User: The target is the PTS system N-acetylgalactosamine-specific IIA component from Bacillota.

Target sequence: MFGIMVIGHGNFPSGMKSAIEVIAGKQEKIQYIDFSQTDTATELEKNIKQGIEVFRDEDNILVFADLLSGSPFNTAIMEAMKDQRIKVFYGVNLGMLLEVIVKRGMGASASEIEANASQTGIEQIGMFNPLSIDDEDDEFNS

Starting minibinder: SMAEIVARFVDMVKSEERRQKMMASIKELIGPLQARLARSKDPESQLSKEARDMVEILQAVLAELQAM

Predicted complex (target, then binder):
């Protein structure tokens, strides 16, 4: 079983925790680390390092950051470059996180999650537009 | 310092396999960060400054790994 860490700006991680617990109940081996307006970069770094330490007995840690940039993501990248157990995802959404949690609970390995989790997140993103139903064949609607 | 950060990461490279994996991971990240910076409407935002800082670190580490 591997560790999961959700990081991001403001209450993004706490918000994800709230949604996950409503949908899937309380989860083991998962850490949620907010970066509030009152946190310094040093406090954020300390909190992320403490979260990693919770997983000292795990062979793998998957980190899920809200954005491709910013202090949470940058801090996680710096830790991942020091610790081969850590892999970092960015631009995460609730659908991606739920699938990771469910698959981990079913016995999936960290490697199996690494191969598929980003694609699952992408598949959860879209727009319904009643005016454009089939863009692949829409050569006459330009 | 940049030199100390670079030396610390290079010092963690114990094999040719790890060198190649670290270089590949760095290369995969630089492109998306630079694309984000190019799309930024406020280059002086904290998010943009942090993206630039990360790119500088990654480029310096990559250059040192390539020179090994």
């Amino acid at each position: 079983m591997f560790g999961i860490m959700v990081i991001g700006h403001g209450n993004f991680p706490s918000g994800m925790k709230s949604a996950i617990e409503v949908i899937a109940g309380k989860q083991e081996k998962i850490q949620y680390i907010d970066f509030s307006q009152t946190d310094t970069a040093t406090e954020l770094e300390k909190n992320i390092k403490q979260g990693i330490e919770v997983f000292r007995d795990e062979d793998n840690i998957l980190v899920f950051a809200d954005l491709l940039s910013g202090s949470p993501f940058n801090t996680a990248i710096m830790e991942a470059m020091k610790d081969q157990r850590i892999k970092v995802f960015y631009g995460v959404n609730l659908g991606m996180l739920l699938e990771v949690i469910v698959k981990r609970g079913m016995g999936a390995s960290a490697s199996e999650i690494e191969a598929n989790a980003s694609q699952t997140g992408i598949e959860q993103i879209g727009m319904f537009n009643p005016l454009s139903i089939d863009d692949e064949d829409d050569e006459f609607n330009s | 310092s940049m030199a100390e950060i670079v030396a610390r990461f290079v010092d963690m490279v114990k094999s040719e396999e790890r060198r190649q994996k670290m270089m590949a991971s760095i290369k995969e990240l630089i492109g998306p960060l630079q694309a984000r910076l190019a799309r930024s409407k406020d280059p002086e935002s904290q998010l943009s400054k942090e993206a630039r800082d990360m790119v500088e670190i990654l480029q310096a580490v990559l250059a040192e790994l390539q020179a090994m």

Expert: Every structure and outcome here is a prediction, and none rests on a binding measurement.

User: The first mutant carries R8A and E50L. Binder Arg8 sits near the similarly charged target Lys82, while Glu50 lies against target Gly70 and Ser71 and hydrogen-bonds to Ser71 and Asn74. What happens?

Expert: Computed binding goes down, and no reliable bound structure emerges. Leucine's side chain cannot form hydrogen bonds, which may outweigh any relief from removing the positive charge.

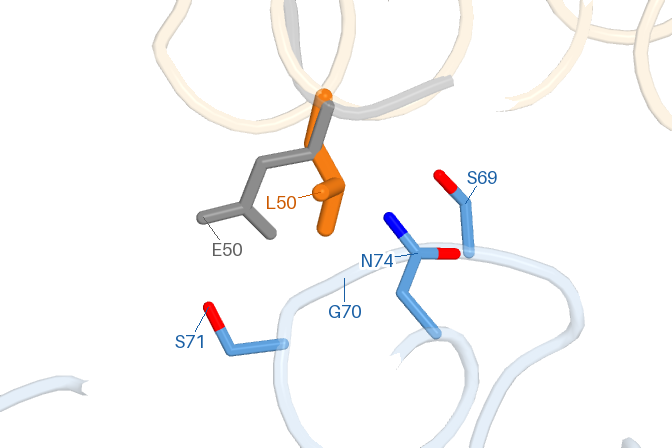
E50L is overlaid on the earlier pose, with the old side chain gray, the new one orange, and target Ser69, Gly70, Ser71 and Asn74 blue. In every panel, a dashed line is a polar contact in that particular model; the description keeps to bonds found in a majority of the models.

User: What about E50R with M54R? Met54, a turn from Glu50 on the binder's third helix, rests against target Asn74, Ile77 and Met78.

Expert: This is a poorer predicted binder than the start. Its placement is uncertain, but two long, positive side chains probably suit neither the target's small loop residues nor its hydrophobic helix face.

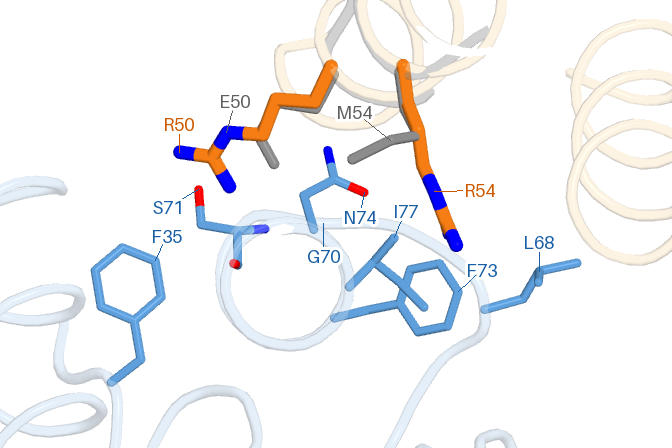
E50R and M54R are overlaid on the earlier pose near target Gly70, Ser71, Phe73, Asn74 and Ile77.

User: Suppose Met54 changes through M54Y, alongside L58F. Binder Leu58 touches target Met81.

Expert: Computed binding falls. There are no dependable contacts to inspect, though two aromatic rings may be too bulky where these helices meet.

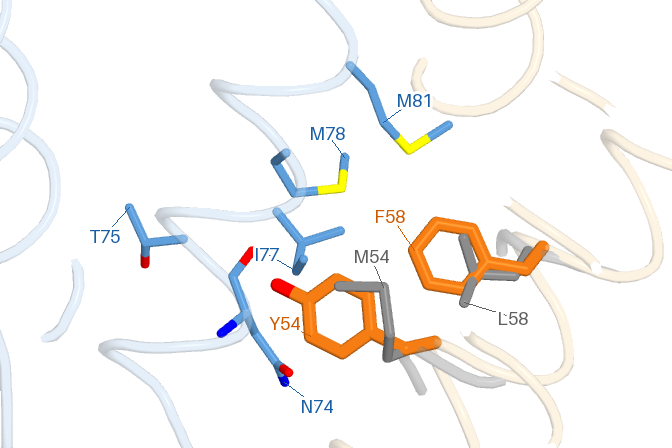
M54Y and L58F are superimposed on the earlier pose beside target Asn74, Ile77, Met78 and Met81.

User: How do I26V and E50F fare? Ile26, on the binder's second helix, also touches target Met81, and Glu50 bonds to target Ser71.

Expert: They make a poorer predicted binder, with no clear docking position. Valine may reach Met81 less well, and phenylalanine gives up the polar side chain facing the loop.

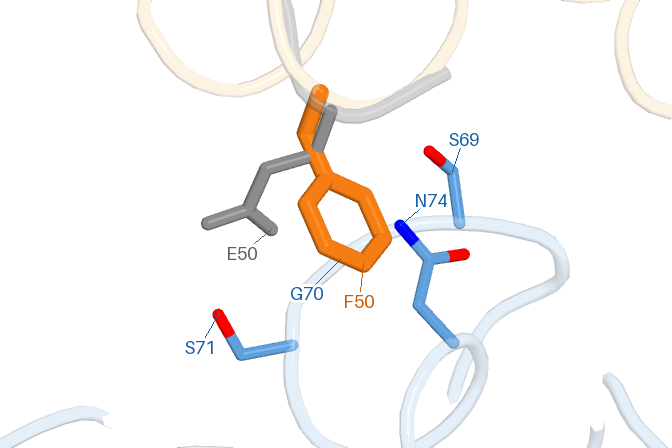
E50F is laid onto the earlier pose beside target Ser69, Gly70, Ser71 and Asn74.

User: And R8V with F9W? On the binder's first helix, Arg8 is near target Lys82, and Phe9 covers target Met78, Met81 and Lys82.

Expert: Computed binding goes down. The complex is poorly defined, so it is only an inference that tryptophan's larger ring fits badly between the methionines.

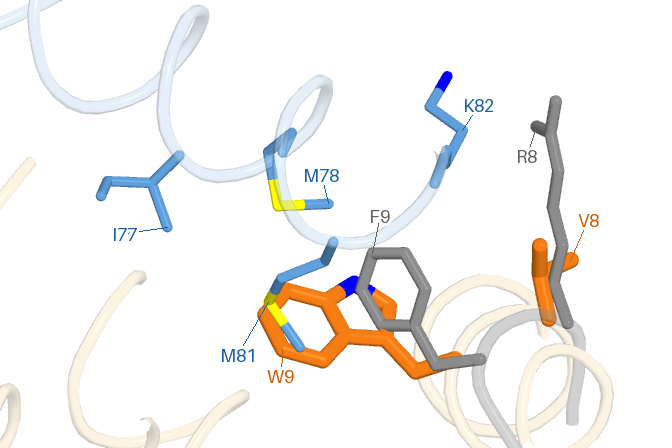
F9W and R8V are overlaid on the earlier pose with target Ile77, Met78, Met81 and Lys82.

User: What if that same Phe9 takes F9L, together with L33V? Binder Leu33 leans on target Leu68.

Expert: The mutant is a poorer predicted binder, so the start remains the current lead. Trimming two hydrophobic side chains could loosen both patches, although the model is too uncertain to show it.

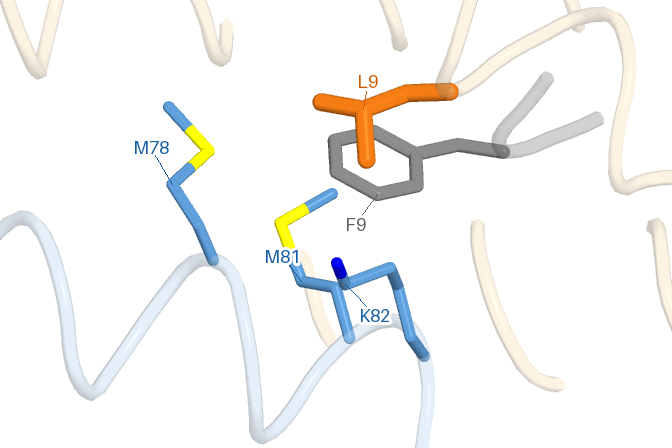
F9L appears with target Met78, Met81 and Lys82.

User: Next come R36Q and E50D. Binder Arg36 only grazes target Leu68, while Glu50 hydrogen-bonds to both the backbone and side chain of target Ser71.

Expert: Computed binding goes up, and this mutant becomes the current lead. Gln36 hydrogen-bonds to target Ser69. Asp50 still touches target Gly70, bonds to the Ser71 backbone and uses its own backbone to bond to Asn74. The bond to the Ser71 side chain disappears, as does binder Leu58's contact with target Met81. Shorter polar side chains may suit this loop, but neither substitution can be credited alone.

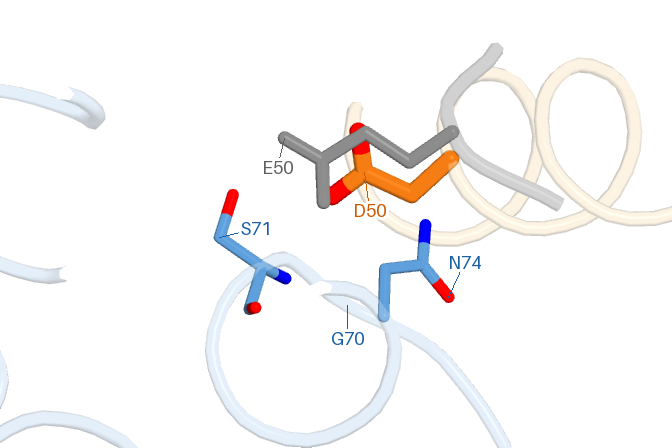
E50D is shown beside target Gly70, Ser71 and Asn74.

User: From that lead, what do I26W and D50P do? Binder Ile26 meets target Met81, and Asp50 holds the loop as just described.

Expert: They lower computed binding and leave the docking unresolved. Proline removes the carboxylate and may distort the third helix, while tryptophan may crowd Met81.

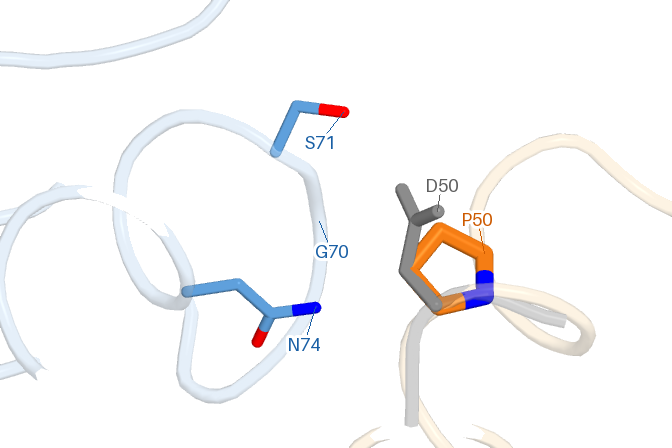
D50P is shown with target Gly70, Ser71 and Asn74.

User: Consider F9I and I26Y. Binder Phe9 now contacts target Met78 and Met81, sharing the latter with Ile26.

Expert: This is a far poorer predicted binder. No trustworthy arrangement emerges, but shrinking one neighbor of Met81 while enlarging another plausibly spoils the fit around it.

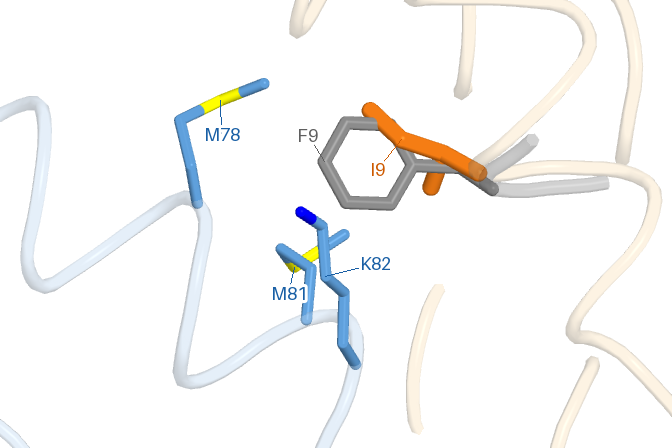
F9I is superimposed on the earlier pose near target Met78, Met81 and Lys82.

User: How about pairing F9W with D50P, changing the binder's ring at target Met78 and Met81 and its acid at target Ser71?

Expert: Computed binding drops sharply, without a settled bound structure. Both substitutions also occur in earlier unfavorable pairs, and together they may disturb two separate parts of the interface.

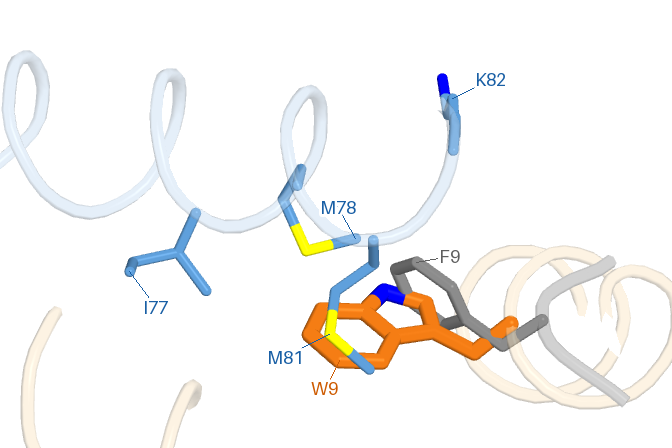
F9W is laid onto the earlier pose with target Ile77, Met78, Met81 and Lys82.

User: What follows from M12F and A51M? Binder Met12 lies against target Lys82, and Ala51 just brushes target Ser69.

Expert: A poorer predicted binder results. Its contacts cannot be read reliably, though both substitutions add bulk where there may be little room.

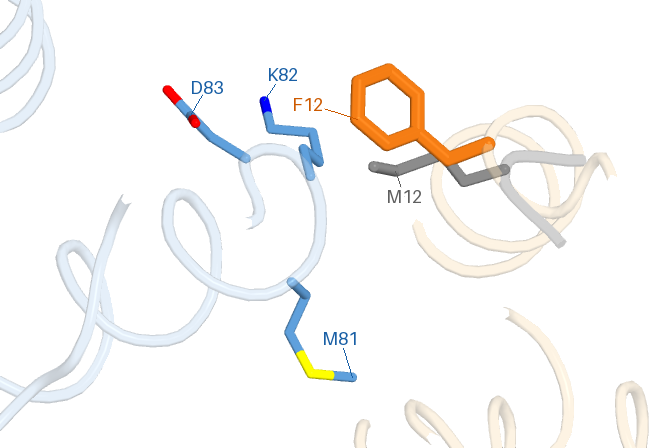
M12F appears beside target Met81, Lys82 and Asp83.

User: And A51M with P32V instead? Binder Pro32 has only marginal contact with target Leu68 and Tyr90.

Expert: Computed binding again goes down, and the placement is unclear. Methionine crowding the target's Ser69 loop would fit both results, but A51M is not tested alone.

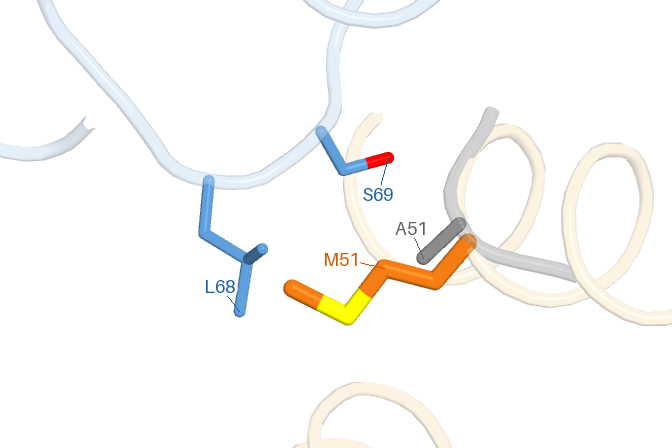
A51M is drawn with target Leu68 and Ser69.

User: Take I5L and L29Q. Binder Ile5 skims target Met78, while Leu29 sits against target Phe73 and Ile77.

Expert: Computed binding goes down steeply. With no dependable structure, the likeliest explanation is that glutamine puts a polar amide on a hydrophobic patch, although the milder I5L may contribute.

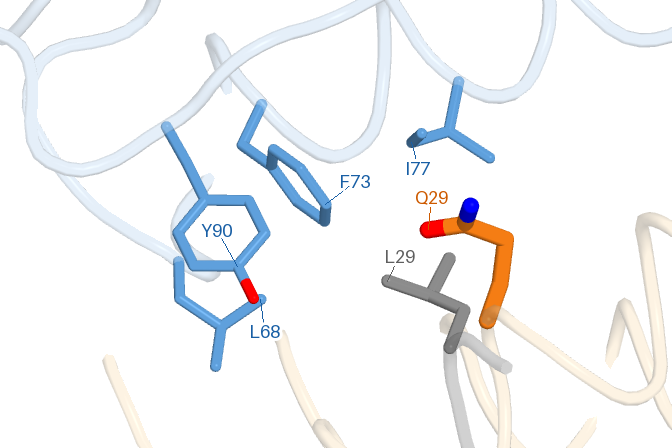
L29Q is shown among target Leu68, Phe73, Ile77 and Tyr90.

User: What about F9E and M54E? Between them, binder Phe9 and Met54 touch target Asn74, Ile77, Met78 and Met81.

Expert: The mutant is a much poorer predicted binder, with no convincing docked position. Burying two carboxylates against a mostly nonpolar surface probably costs them their water without supplying good partners.

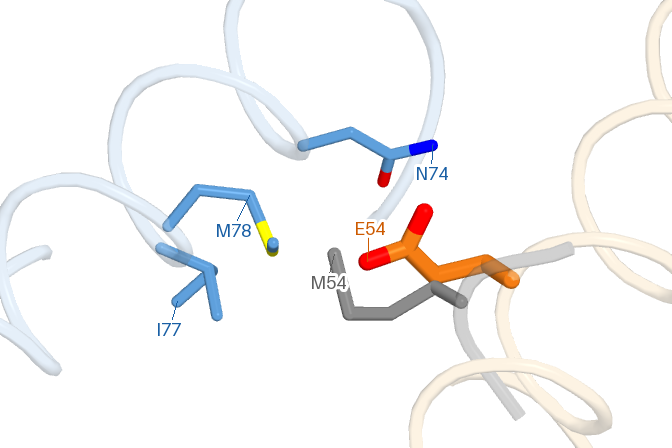
M54E is overlaid on the earlier pose beside target Asn74, Ile77 and Met78.

User: How do R18S and Q36T compare? In the current lead, Arg18 scarcely reaches target Gln84, and Gln36 hydrogen-bonds to target Ser69.

Expert: Computed binding declines, so the lead still carries only R36Q and E50D. The geometry is uncertain, but both replacements may be too short to reach these target loops.

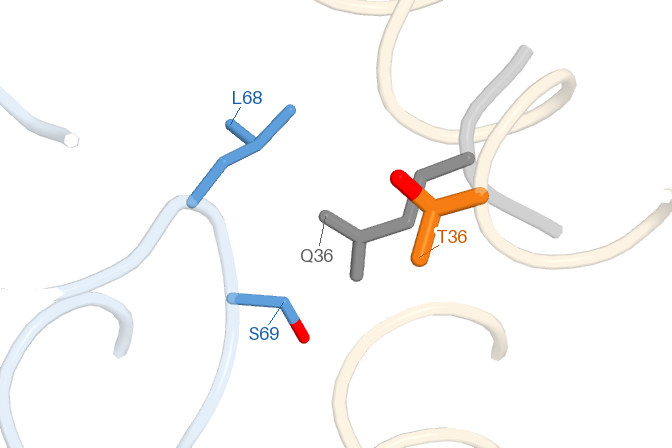
Q36T appears with target Leu68 and Ser69.

User: Next are R8E and M22L. Binder Arg8 lies against target Lys82 despite their like charges, and Met22 touches target Met81.

Expert: This is a far better predicted binder and becomes the current lead. Glu8 forms a salt bridge with Lys82, Leu22 keeps the Met81 contact, and binder Leu58 regains its own. Turning repulsion into attraction is a plausible cause, something the earlier alanine and valine at position 8 cannot do, but the share due to M22L is unknown.

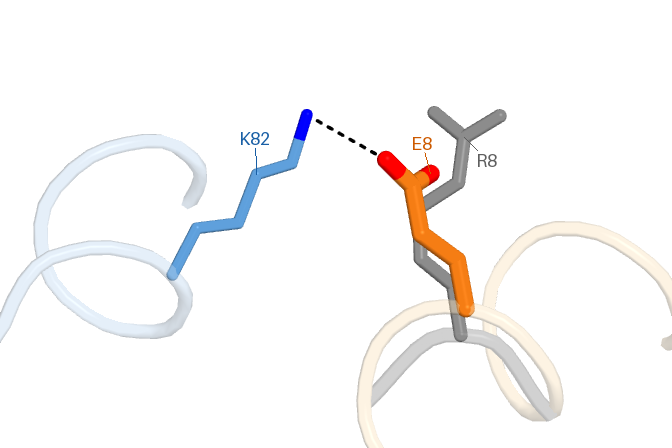
R8E is shown next to target Lys82.

User: What do E8D and F9K do? Binder Glu8 makes that salt bridge, and Phe9 contacts target Met78, Met81 and Lys82.

Expert: Computed binding is essentially unchanged, and the current lead stays. Asp8 keeps the salt bridge, while Lys9 touches the same target residues as the ring. Lysine's long hydrocarbon stem may stand in for phenylalanine, suggesting that position 9 need not be aromatic.

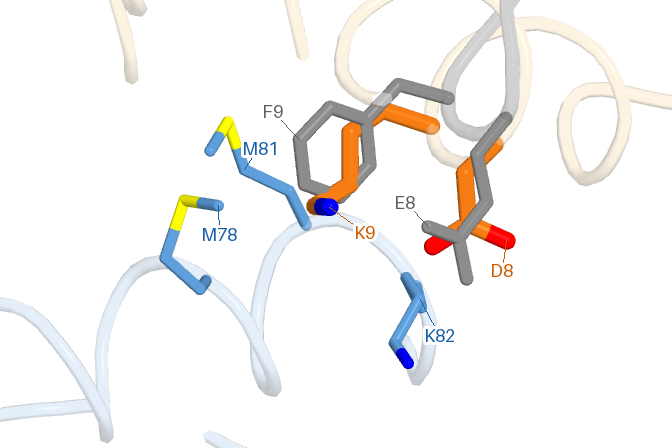
F9K and E8D are drawn with target Met78, Met81 and Lys82.

User: Suppose Phe9 takes F9V instead, with M54L. Binder Met54 still rests on target Asn74, Ile77 and Met78.

Expert: Computed binding goes up, and both substitutions join the current lead. Val9 touches only target Met81, while Leu54 keeps Asn74 and Ile77 and trades Met78 for Phe73. Binder Val61 comes into contact with Met81, and Asp50 loses its bond to the target Ser71 backbone. The compact pair may let the helices settle differently. Since leucine and isoleucine at position 9 appear in poorer predicted binders, any benefit of a smaller residue probably depends on its surroundings.

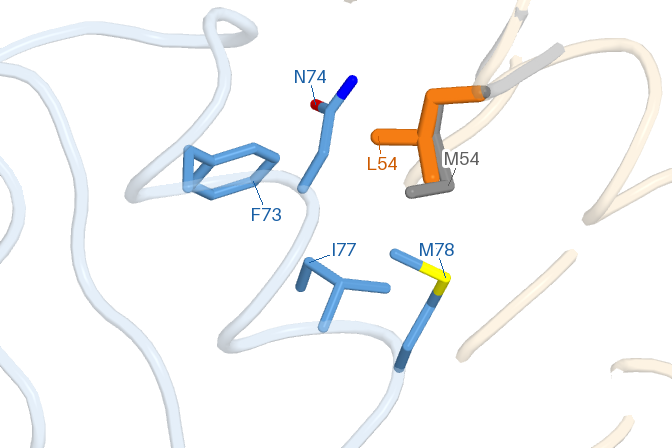
M54L is shown against target Phe73, Asn74, Ile77 and Met78.

User: And I5K with M12A? Binder Ile5 makes glancing contact with target Met78, and Met12 rests on target Lys82.

Expert: The result is a better predicted binder, which becomes the current lead. Lys5 lies against Met78 and Ala12 still touches Lys82, while binder Val61 loses contact with target Met81. Lysine's stem may cover the methionine that positions 9 and 54 no longer touch, and alanine may leave Lys82 more room, but their contributions cannot be separated.

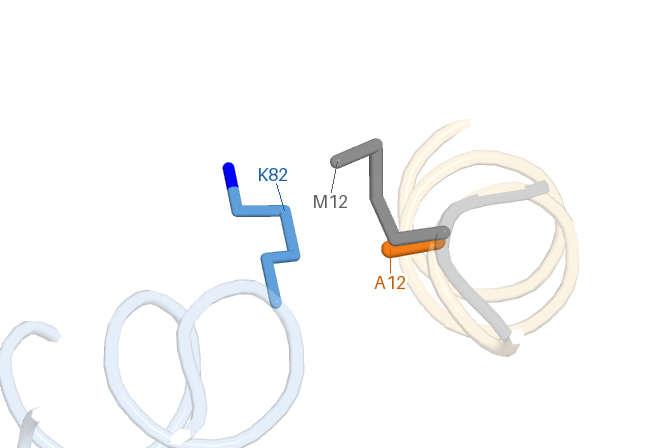
M12A appears beside target Lys82.

User: Which design is best overall, and what does this target want from a binder?

Expert: The current lead ranks highest and is a far better predicted binder than the start. It carries I5K, R8E, F9V, M12A, M22L, R36Q, E50D and M54L, and its interface is modelled with confidence.

Final sequence: SMAEKVAEVVDAVKSEERRQKLMASIKELIGPLQAQLARSKDPESQLSKDARDLVEILQAVLAELQAM

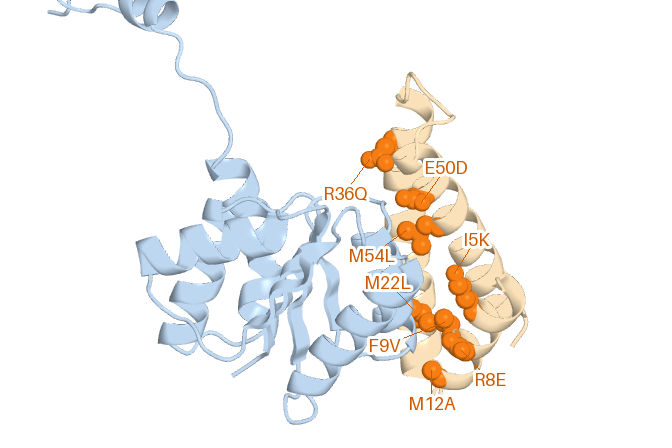
The whole final complex shows the target in pale blue and the binder in pale orange, with side chains that differ from the start as orange spheres.

The predictions favor moderately sized aliphatic side chains along the target's helix. Binder Val9, Leu22, Ile26 and Leu58 surround target Met81, binder Leu29 and Leu54 cover target Phe73 and Ile77, and binder Lys5 and Ile57 meet target Met78. Beside target Lys82, they favor an acid at binder position 8, and alanine suffices at 12. Nearby, binder Arg18 hydrogen-bonds to the backbone of target Ala80 and Met81.

At the target's loop, binder Leu33 contacts Leu68, binder Leu47 and the Ala51 backbone meet Ser69, and binder Asp50 rests on Gly70. The predictions favor a short acid at 50 and a small residue at 51. Binder Gln36 is retained, although its bond to Ser69 is absent from the final model.

Because every mutant pairs two substitutions, rules for single positions remain inferences. With that limit, the predictions favor avoiding a positive charge at binder position 8, acids at 9 and 54, a polar residue at 29, proline or other replacements for the acid at 50, and added aromatic bulk at 9, 12, 26, 54 and 58.